# Side-chain replacements in a nanobody designed against a Streptomyces arginine–tRNA ligase

The starting design is a 121-residue nanobody (VHH) that sits against a largely helical face of its target, arginine–tRNA ligase from Streptomyces. The target sequence may represent just one domain of the enzyme. Every structure and binding outcome here comes from prediction, and none from measurement.

Target sequence: MADGGEALRGDEGDVDGSPEALSVRPVNVSAPELLARLGLDAARWALLRPAAHDLPDLDPDRLLAQRESNPLFRVRYAHARVRALVRNGRQLGVHSSTDGPYRHPAEVALIATIADYPRLIESAARHRAPDRLARHLEAVADGFFRFHDACPPLPCGEEKPMAAHRSRLALAEAAGVVLAGGLHLLGISAPEHL

Starting design: EVQLVESGGGLVQAGGSLRLSCAASGRTSSLMVIGWFRQAPGKERTFVARIDWNSDSTYYADSVKGRFTISRDNAKNTVYLQMNSLKPEDTAIYYCAAKSFSVDPNVYAYWGQGTQVTVSS

Predicted structure:
Amino acid sequence: MADGGEALRGDEGDVDGSPEALSVRPVNVSAPELLARLGLDAARWALLRPAAHDLPDLDPDRLLAQRESNPLFRVRYAHARVRALVRNGRQLGVHSSTDGPYRHPAEVALIATIADYPRLIESAARHRAPDRLARHLEAVADGFFRFHDACPPLPCGEEKPMAAHRSRLALAEAAGVVLAGGLHLLGISAPEHL
Amino acid sequence: EVQLVESGGGLVQAGGSLRLSCAASGRTSSLMVIGWFRQAPGKERTFVARIDWNSDSTYYADSVKGRFTISRDNAKNTVYLQMNSLKPEDTAIYYCAAKSFSVDPNVYAYWGQGTQVTVSS
Repeated sequence: MADGGEALRGDEGDVDGSPEALSVRPVNVSAPELLARLGLDAARWALLRPAAHDLPDLDPDRLLAQRESNPLFRVRYAHARVRALVRNGRQLGVHSSTDGPYRHPAEVALIATIADYPRLIESAARHRAPDRLARHLEAVADGFFRFHDACPPLPCGEEKPMAAHRSRLALAEAAGVVLAGGLHLLGISAPEHL
Repeated sequence: EVQLVESGGGLVQAGGSLRLSCAASGRTSSLMVIGWFRQAPGKERTFVARIDWNSDSTYYADSVKGRFTISRDNAKNTVYLQMNSLKPEDTAIYYCAAKSFSVDPNVYAYWGQGTQVTVSS
């Protein structure tokens, strides 16, 4: 199909009169071909993450990159990491509970970000602004990574499981619930492994 | 920002066993893969085994399949290489290496100092 469904020849950036989007990031493929290459998760993120007036970035190399600069990857990887913590905790006999207080700044910050989620969803729905939800998921993922690195949820080496491990695992699970629920609302899969 | 420290190397007779450890510290939430490599004197560094950080997926070089087992501890911050049925050609410096999405995830960007394994005949 040289012209997509129908027309096109210099189709590259001239089909529908949207040359600015194509000139910034020219994509010389049909829409079905681009979706097949991206997959639904990356395609949905690319269209939902920009604010309503912003042009989407449809570059498959950036959208599919497993890099810190790719926010979709970070959000989905954070979810996969939570799932790994739960699986590894089960092997160690560590289950989540709210036994201990959260005192570390990284714990407090993540809790605050998670606590904003219900209000953030209402705001995103009221304003028809899914980019607000996507950005919030990025904030949760980033807070989770800082928390994970500063506040290990699982015992290391010969360390015995303690209340701090159980409470931190509960916090990690709470972050995972927000990530999974938010991704679901965007129509994007929340991976068990990534 | 990630540090890897190997331990467990030493001298062992052919047919013997040895277990190497690789302890990861620092910004470990971004780790994707931990692998073992080895370098015999005067030769290029070669792949031995790897394990995915978030899954149970493991891969082995053909020369070590069935003899070496890569695994991780309960906390997932330490990776082991159990080396059984050792041969003199297994003599090398063994390096732990990691891929992280905070840098280029297509390369092993973090390396340990290496630990010597010597297998005598």

Residues are numbered sequentially along each chain, without an antibody numbering scheme. In the nanobody's first binding loop, CDR1, Arg27 forms a salt bridge with target Glu68. Thr28, Ser29 and Leu31 make backbone hydrogen bonds along target Asp149, Arg81 and Tyr77, while Met32 rests against target Gln66 and Phe73. In CDR2, Trp53 lies against target Arg81, and Asn54 hydrogen-bonds to target Tyr77, Arg81 and Arg87. In CDR3, Phe101 lies among target Arg67, Glu68, Phe73, Tyr77 and Phe145, and Pro105 touches target Arg67. Framework residue Asn74 meets target Leu92.

All replacements are made in the nanobody. Each design is built from, and compared with, the best so far, called the baseline, which at first is the starting design.

1. Arg27 to Lys in CDR1 is combined with Phe101 to Leu in CDR3. Predicted affinity decreases sharply. In the baseline, Arg27 pairs with target Glu68, and the Phe101 ring lies against target Phe73, Tyr77 and Phe145. Lysine keeps the charge and leucine the hydrophobic character, but both change the shape. The variant has no reliable pose, and this design alone cannot divide the loss between the replacements.

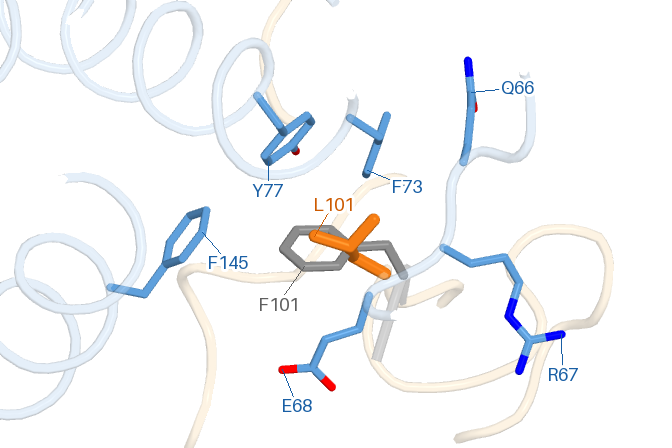
Phe101 to Leu beside target Glu68, Phe73, Tyr77 and Phe145, with the old side chain gray, the new one orange and target residues blue. Here and below, any dashes link polar atoms that lie close in one sampled model; the text counts only contacts that most of the models share.

2. Ser30 to Asp, in CDR1, brings a large decrease in predicted affinity. The serine has no lasting contact with the target, and the aspartate variant cannot be placed with confidence, so contacts offer no direct explanation. The neighboring residues bind target Asp149, however, and an added negative charge may be repelled there, or may disturb a loop suited to a small, neutral residue.

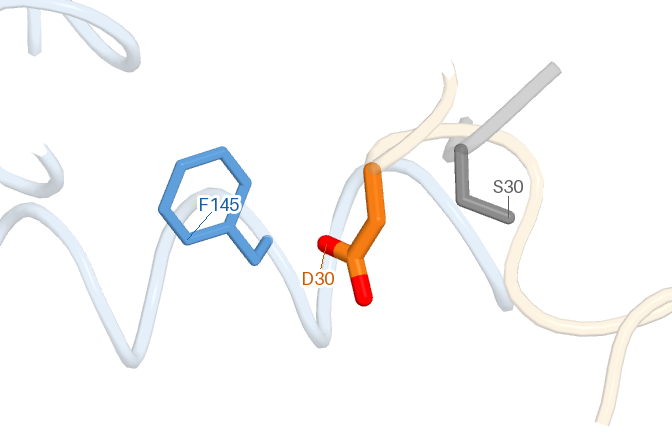
Ser30 to Asp, shown with target Phe145.

3. With Ser102 to Met in CDR3, predicted affinity decreases. The serine only grazes target Glu68, whereas methionine lies against it. A nonpolar side chain may screen that carboxylate from water without supplying a polar partner, so the added contact need not be favorable. The starting design remains the baseline.

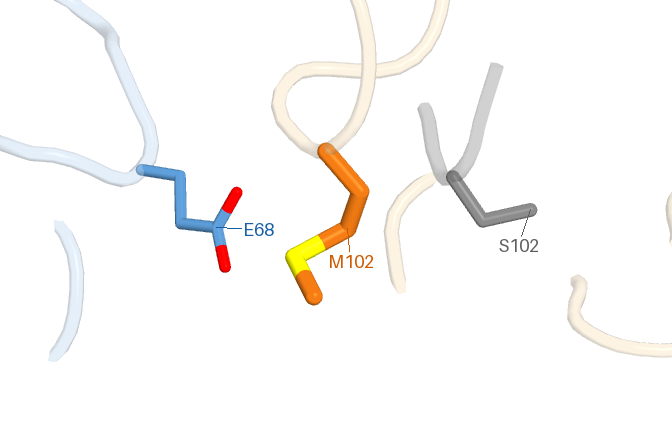
Ser102 to Met, shown with target Glu68.

4. Leu31 to Ile in CDR1 and Trp53 to Thr in CDR2 together leave predicted affinity about the same. Position 31 keeps its backbone hydrogen bond to target Arg81 but loses the one to target Tyr77. Where tryptophan rested against target Arg81, threonine hydrogen-bonds to it through both backbone and side chain. Nearby, nanobody Asn54 gives up its hydrogen bonds to target Tyr77 and Arg81 and gains contact with target Ala80. The gains and losses may roughly cancel, and neither replacement is kept.

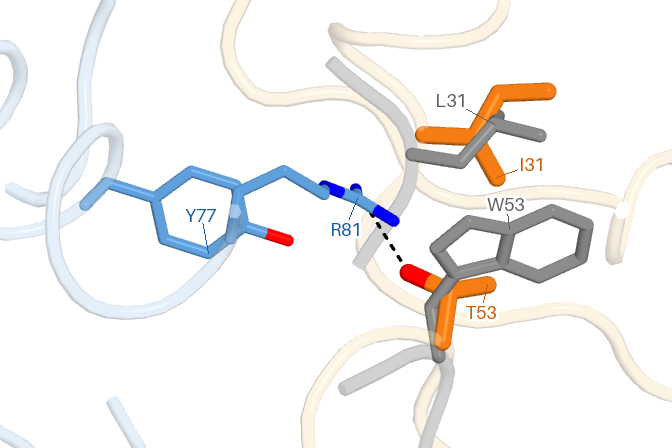
Leu31 to Ile and Trp53 to Thr, shown with target Tyr77 and Arg81.

5. Ser102 to Arg is made in CDR3, and predicted affinity increases. In place of serine's glancing contact, arginine lies along target Glu68 and forms a salt bridge with it. Methionine reaches the same residue in design 3 without benefit, which suggests that the gain comes from complementary charge more than from length. The design with Arg102 becomes the baseline.

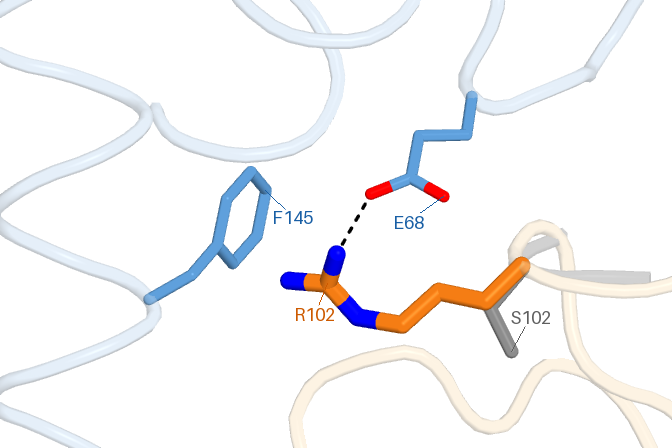
Ser102 to Arg, shown with target Glu68 and Phe145.

6. For Met32 to Phe in CDR1, predicted affinity decreases steeply. Methionine fits against target Gln66 and Phe73, and with phenylalanine no dependable pose emerges. Both side chains are hydrophobic, but methionine is slender and can bend to follow a surface. A broad, rigid ring probably does not fit the same space.

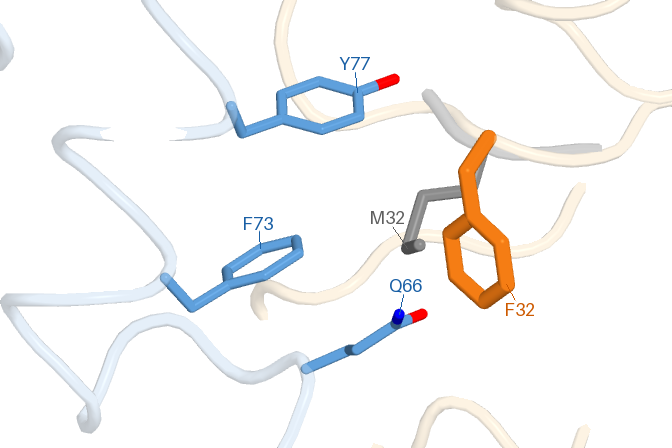
Met32 to Phe, shown with target Gln66, Phe73 and Tyr77.

7. Arg27 to Asn in CDR1 accompanies Phe101 to Arg in CDR3. The result is a large decrease in predicted affinity, with no well-defined pose. In the present baseline, Arg27 no longer pairs with target Glu68 and only brushes target Asp149, while Phe101 retains all its contacts. Putting a charge among the target's aromatic rings is the likelier cause, although the paired replacements leave this unproven.

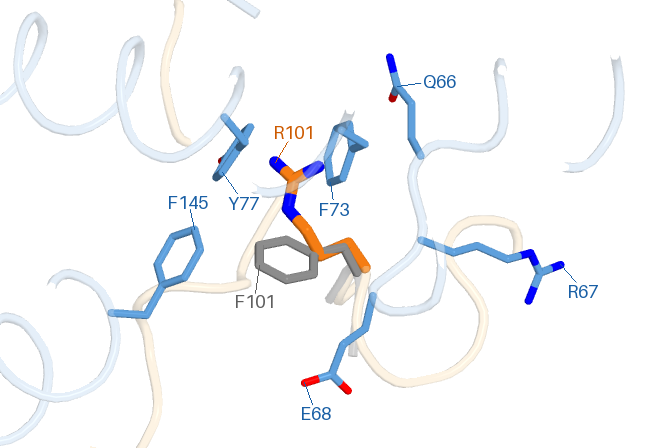
Phe101 to Arg, shown with target Arg67, Glu68, Phe73, Tyr77 and Phe145.

8. Predicted affinity decreases when Phe101 to Met is made alone. The pose shifts, yet methionine touches the same target residues as phenylalanine and preserves the backbone-to-backbone hydrogen bond with target Glu68. The identity of the partners therefore does not explain the loss. A flexible chain may reach them all while fitting less closely than a flat aromatic ring.

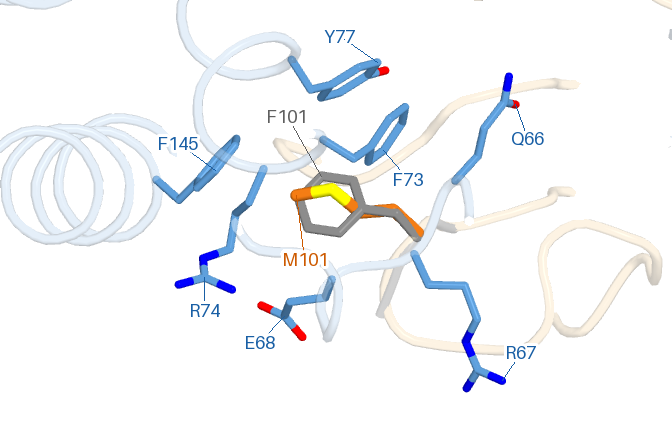
Phe101 to Met, shown with target Arg67, Glu68, Phe73, Tyr77 and Phe145.

9. Phe101 to Leu, this time on its own, causes predicted affinity to decrease sharply. The phenylalanine's well-defined seat gives way to an uncertain pose. Leucine is shorter than methionine and branched, so it may be unable to span the site between target Phe73, Tyr77 and Phe145. Hydrophobicity alone appears insufficient, and this replacement could by itself account for the result of design 1.

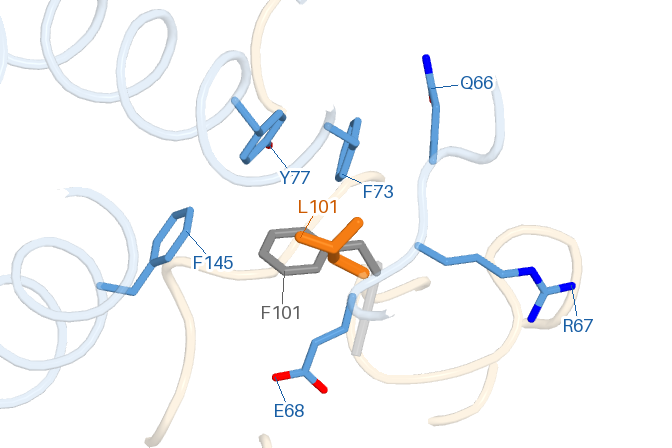
Phe101 to Leu, shown with target Arg67, Glu68, Phe73, Tyr77 and Phe145.

10. Arg27 to His and Leu31 to Glu are made together in CDR1, and predicted affinity decreases greatly. In the baseline, Arg27 is at the edge of target Asp149, and the Leu31 backbone hydrogen-bonds to target Tyr77. The variant has no trustworthy pose. Glutamate could keep a backbone bond in principle, but its charge may be unwelcome near the target's aromatic residues or may alter the loop. The effect of His27 cannot be separated from it.

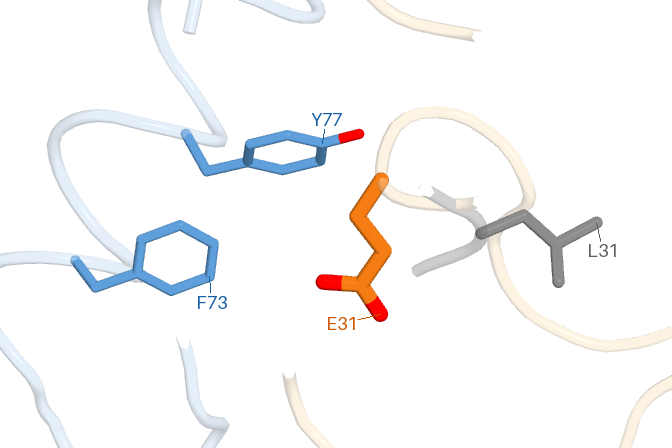
Leu31 to Glu, shown with target Phe73 and Tyr77.

11. A large decrease in predicted affinity follows Phe101 to Pro. Phenylalanine contributes both its ring contacts and a backbone hydrogen bond to target Glu68, and the proline variant finds no settled position. Proline is much smaller, lacks a backbone NH and restricts the shape of the loop, so it probably compromises both kinds of interaction.

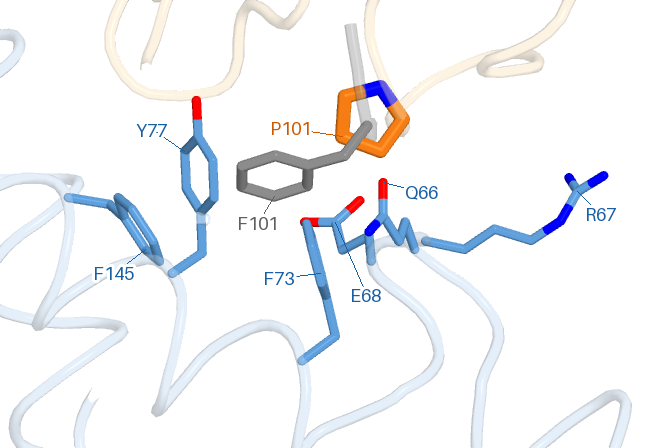
Phe101 to Pro, shown with target Arg67, Glu68, Phe73, Tyr77 and Phe145.

12. Trp53 to Val in CDR2 is combined with Pro105 to Asp in CDR3. Predicted affinity increases. Valine only skims target Tyr77 and Arg81, where tryptophan rested on Arg81, and aspartate makes no persistent contact, where proline touched target Arg67. The pose shifts. Nanobody Asn54 trades its hydrogen bond to target Tyr77 for contact with target Ala80, and nanobody Asp104 exchanges a salt bridge with target Arg67 for a backbone hydrogen bond. The new side chains' own contacts do not explain the gain, which may come from the reseating and cannot be assigned to either one. Val53 and Asp105 join Arg102 in the baseline.

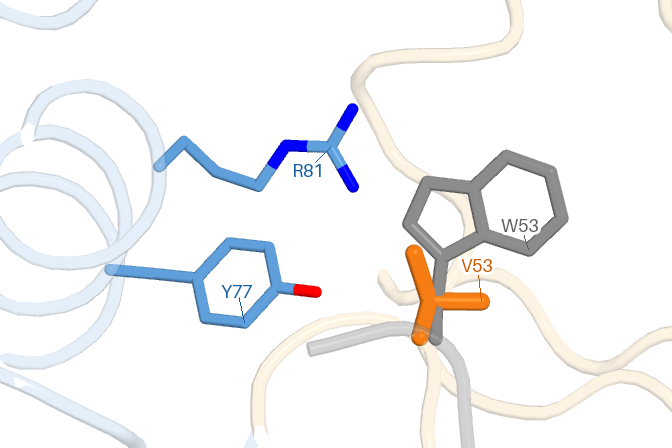
Trp53 to Val, shown with target Tyr77 and Arg81.

13. With Ser29 to Asn in CDR1, predicted affinity decreases heavily. The serine sits against target His148 and hydrogen-bonds to target Asp149 through both its backbone and its hydroxyl. No confident placement is found for the variant. Asparagine is also polar, but it is larger and holds its bonding groups farther from the backbone, which probably spoils a close fit.

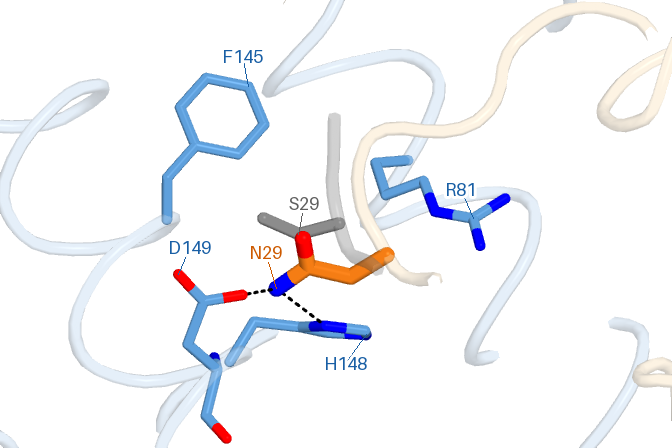
Ser29 to Asn, shown with target Arg81, Phe145, His148 and Asp149.

14. Phe101 to His produces a large decrease in predicted affinity and leaves the pose unresolved. Histidine offers a flat aromatic ring, but one that is smaller and much more polar than the ring that lay against target Phe73, Tyr77 and Phe145. Taken with the other replacements here, this suggests that the site needs size, shape and nonpolar character together.

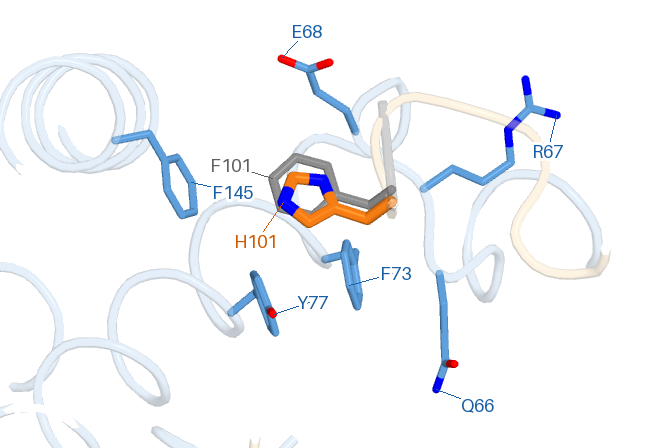
Phe101 to His, shown with target Arg67, Glu68, Phe73, Tyr77 and Phe145.

15. Lys99 to Thr and Asn106 to Arg, both in CDR3, leave predicted affinity essentially unchanged. Neither original residue holds a steady contact in this baseline. Thr99 makes none either, and Arg106 just reaches target Leu8 and Arg9. Nanobody Asp105 gains contact with target Gln66, while nanobody Asp104 loses its backbone hydrogen bond to target Arg67. These appear to be minor exchanges at the rim of the interface, and the baseline stands.

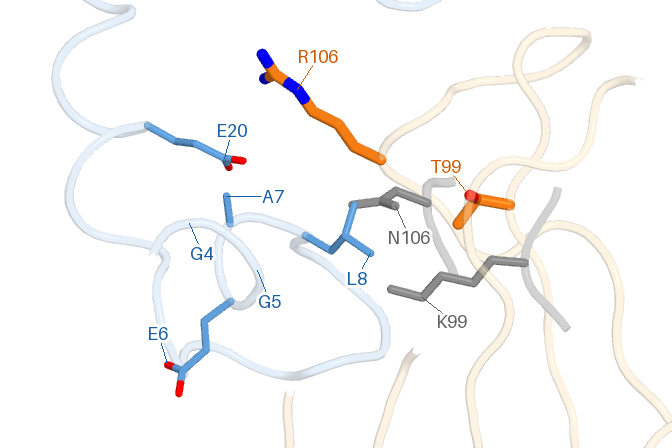
Lys99 to Thr and Asn106 to Arg, shown with target Gly4 through Leu8 and Glu20.

16. When Asn54 to Asp is made in CDR2, predicted affinity increases. The backbone hydrogen bond to target Arg87 persists, but the pose shifts. The side chain leaves target Ala80, lies against target Tyr77 and His193, and hydrogen-bonds to the backbone of target Leu194. Elsewhere in the nanobody, Leu31 regains its backbone bond to target Arg81, Met32 reaches target Tyr77, and Val53 settles against target Arg81. A negative charge plausibly suits the neighborhood of target Arg81 and Arg87, although no salt bridge to either appears. Asp54 is carried into the baseline.

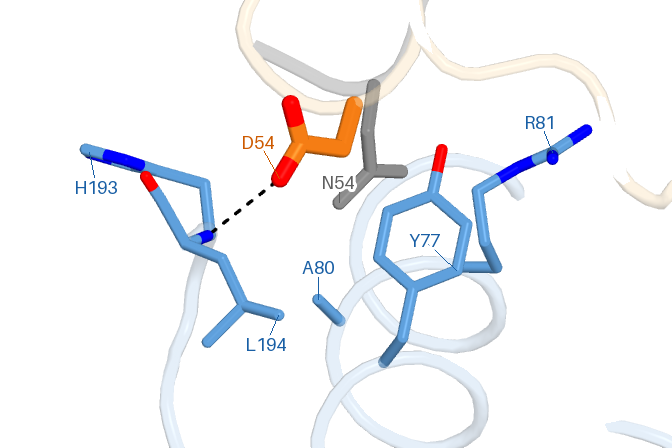
Asn54 to Asp, shown with target Tyr77, Ala80, Arg81, His193 and Leu194.

17. Ser30 to Arg is made in CDR1, and predicted affinity decreases. Unlike the serine, which has no regular partner, arginine forms salt bridges with target Glu68 and Asp149 and lies against target Phe145. Nanobody Asp54 and Phe101 also gain contacts, with target Leu194 and Arg74 respectively. However, nanobody Leu31 loses its backbone hydrogen bond to target Arg81. The long side chain may displace CDR1 at a cost that the salt bridges do not repay. Since aspartate also fares poorly here, a small, neutral residue seems preferable to either charge.

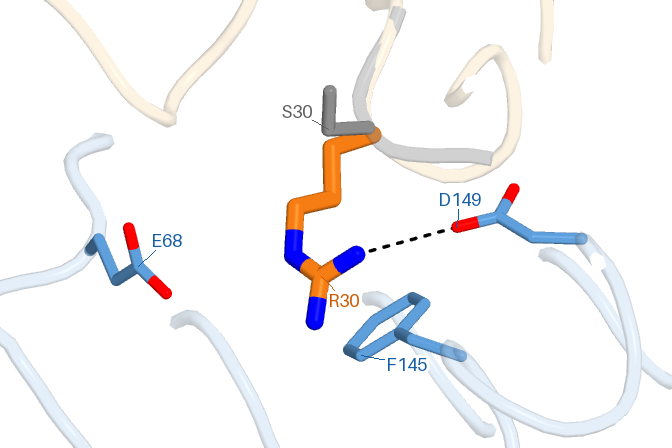
Ser30 to Arg, shown with target Glu68, Phe145 and Asp149.

18. Ser55 to Asn in CDR2 and Val103 to Ile in CDR3 together decrease predicted affinity. Asn55 touches target His193 as the serine does, and Ile103 grazes target Arg67 where valine has no stable contact. The pose shifts, giving nanobody Asp54 a salt bridge with target Arg81 and contact with target Leu194. At the same time, nanobody Ser29 and Leu31 lose their backbone hydrogen bonds to target Arg81, and Ser29 parts from target Phe145. The loosening of CDR1 may outweigh the gain in CDR2, but neither replacement can be singled out as its cause.

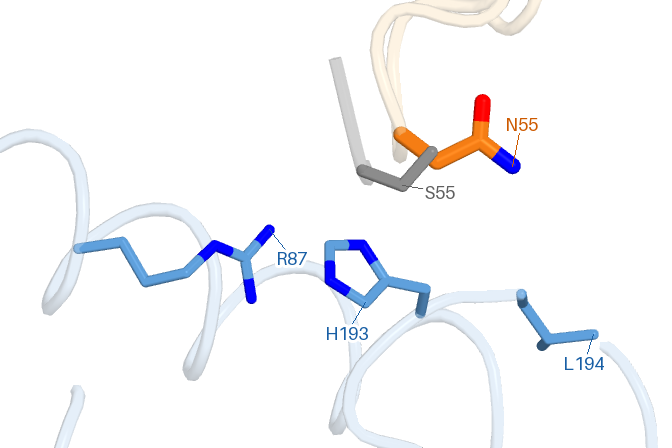
Ser55 to Asn, shown with target Arg87, His193 and Leu194.

The best design overall is design 16, which carries Trp53 to Val, Asn54 to Asp, Ser102 to Arg and Pro105 to Asp. Its predicted affinity is far higher than that of the starting design, and its interface is modelled with confidence.

Final design: EVQLVESGGGLVQAGGSLRLSCAASGRTSSLMVIGWFRQAPGKERTFVARIDVDSDSTYYADSVKGRFTISRDNAKNTVYLQMNSLKPEDTAIYYCAAKSFRVDDNVYAYWGQGTQVTVSS

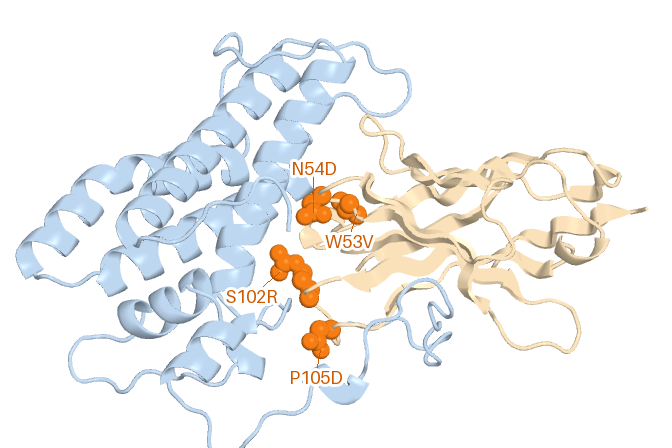
The whole final complex, with the target pale blue, the nanobody pale orange and the side chains that differ from the start as orange spheres.

In this final pose, nanobody Asp105 forms a salt bridge with target Arg67, and Arg50, Lys99 and Tyr108 engage target Glu12. The framework also contributes, meeting the target around Gly10, Asn88, Gln91, Leu92 and Pro155. The separate value of these contacts is untested.

The predictions favor a binder that fills the site bounded by target Phe73, Tyr77 and Phe145 with a large, nonpolar aromatic ring. Phenylalanine at position 101 does this better than any alternative tried, with slender Met32 nearby. They favor a positive side chain at position 102 to pair with target Glu68, and aspartate at position 54 near target Tyr77, His193 and Leu194. In CDR1 they favor small serines at positions 29 and 30, with the backbone hydrogen-bonded to target Tyr77, Arg81 and Asp149. Val53 and Asp105 are supported only as a pair.

The same predictions argue against smaller or polar residues at position 101, phenylalanine at 32, a nonpolar chain against target Glu68, and added bulk or charge at 29 or 30. They also caution against judging a replacement by its new salt bridges, since these can arrive while the CDR1 backbone loses its hold on target Arg81.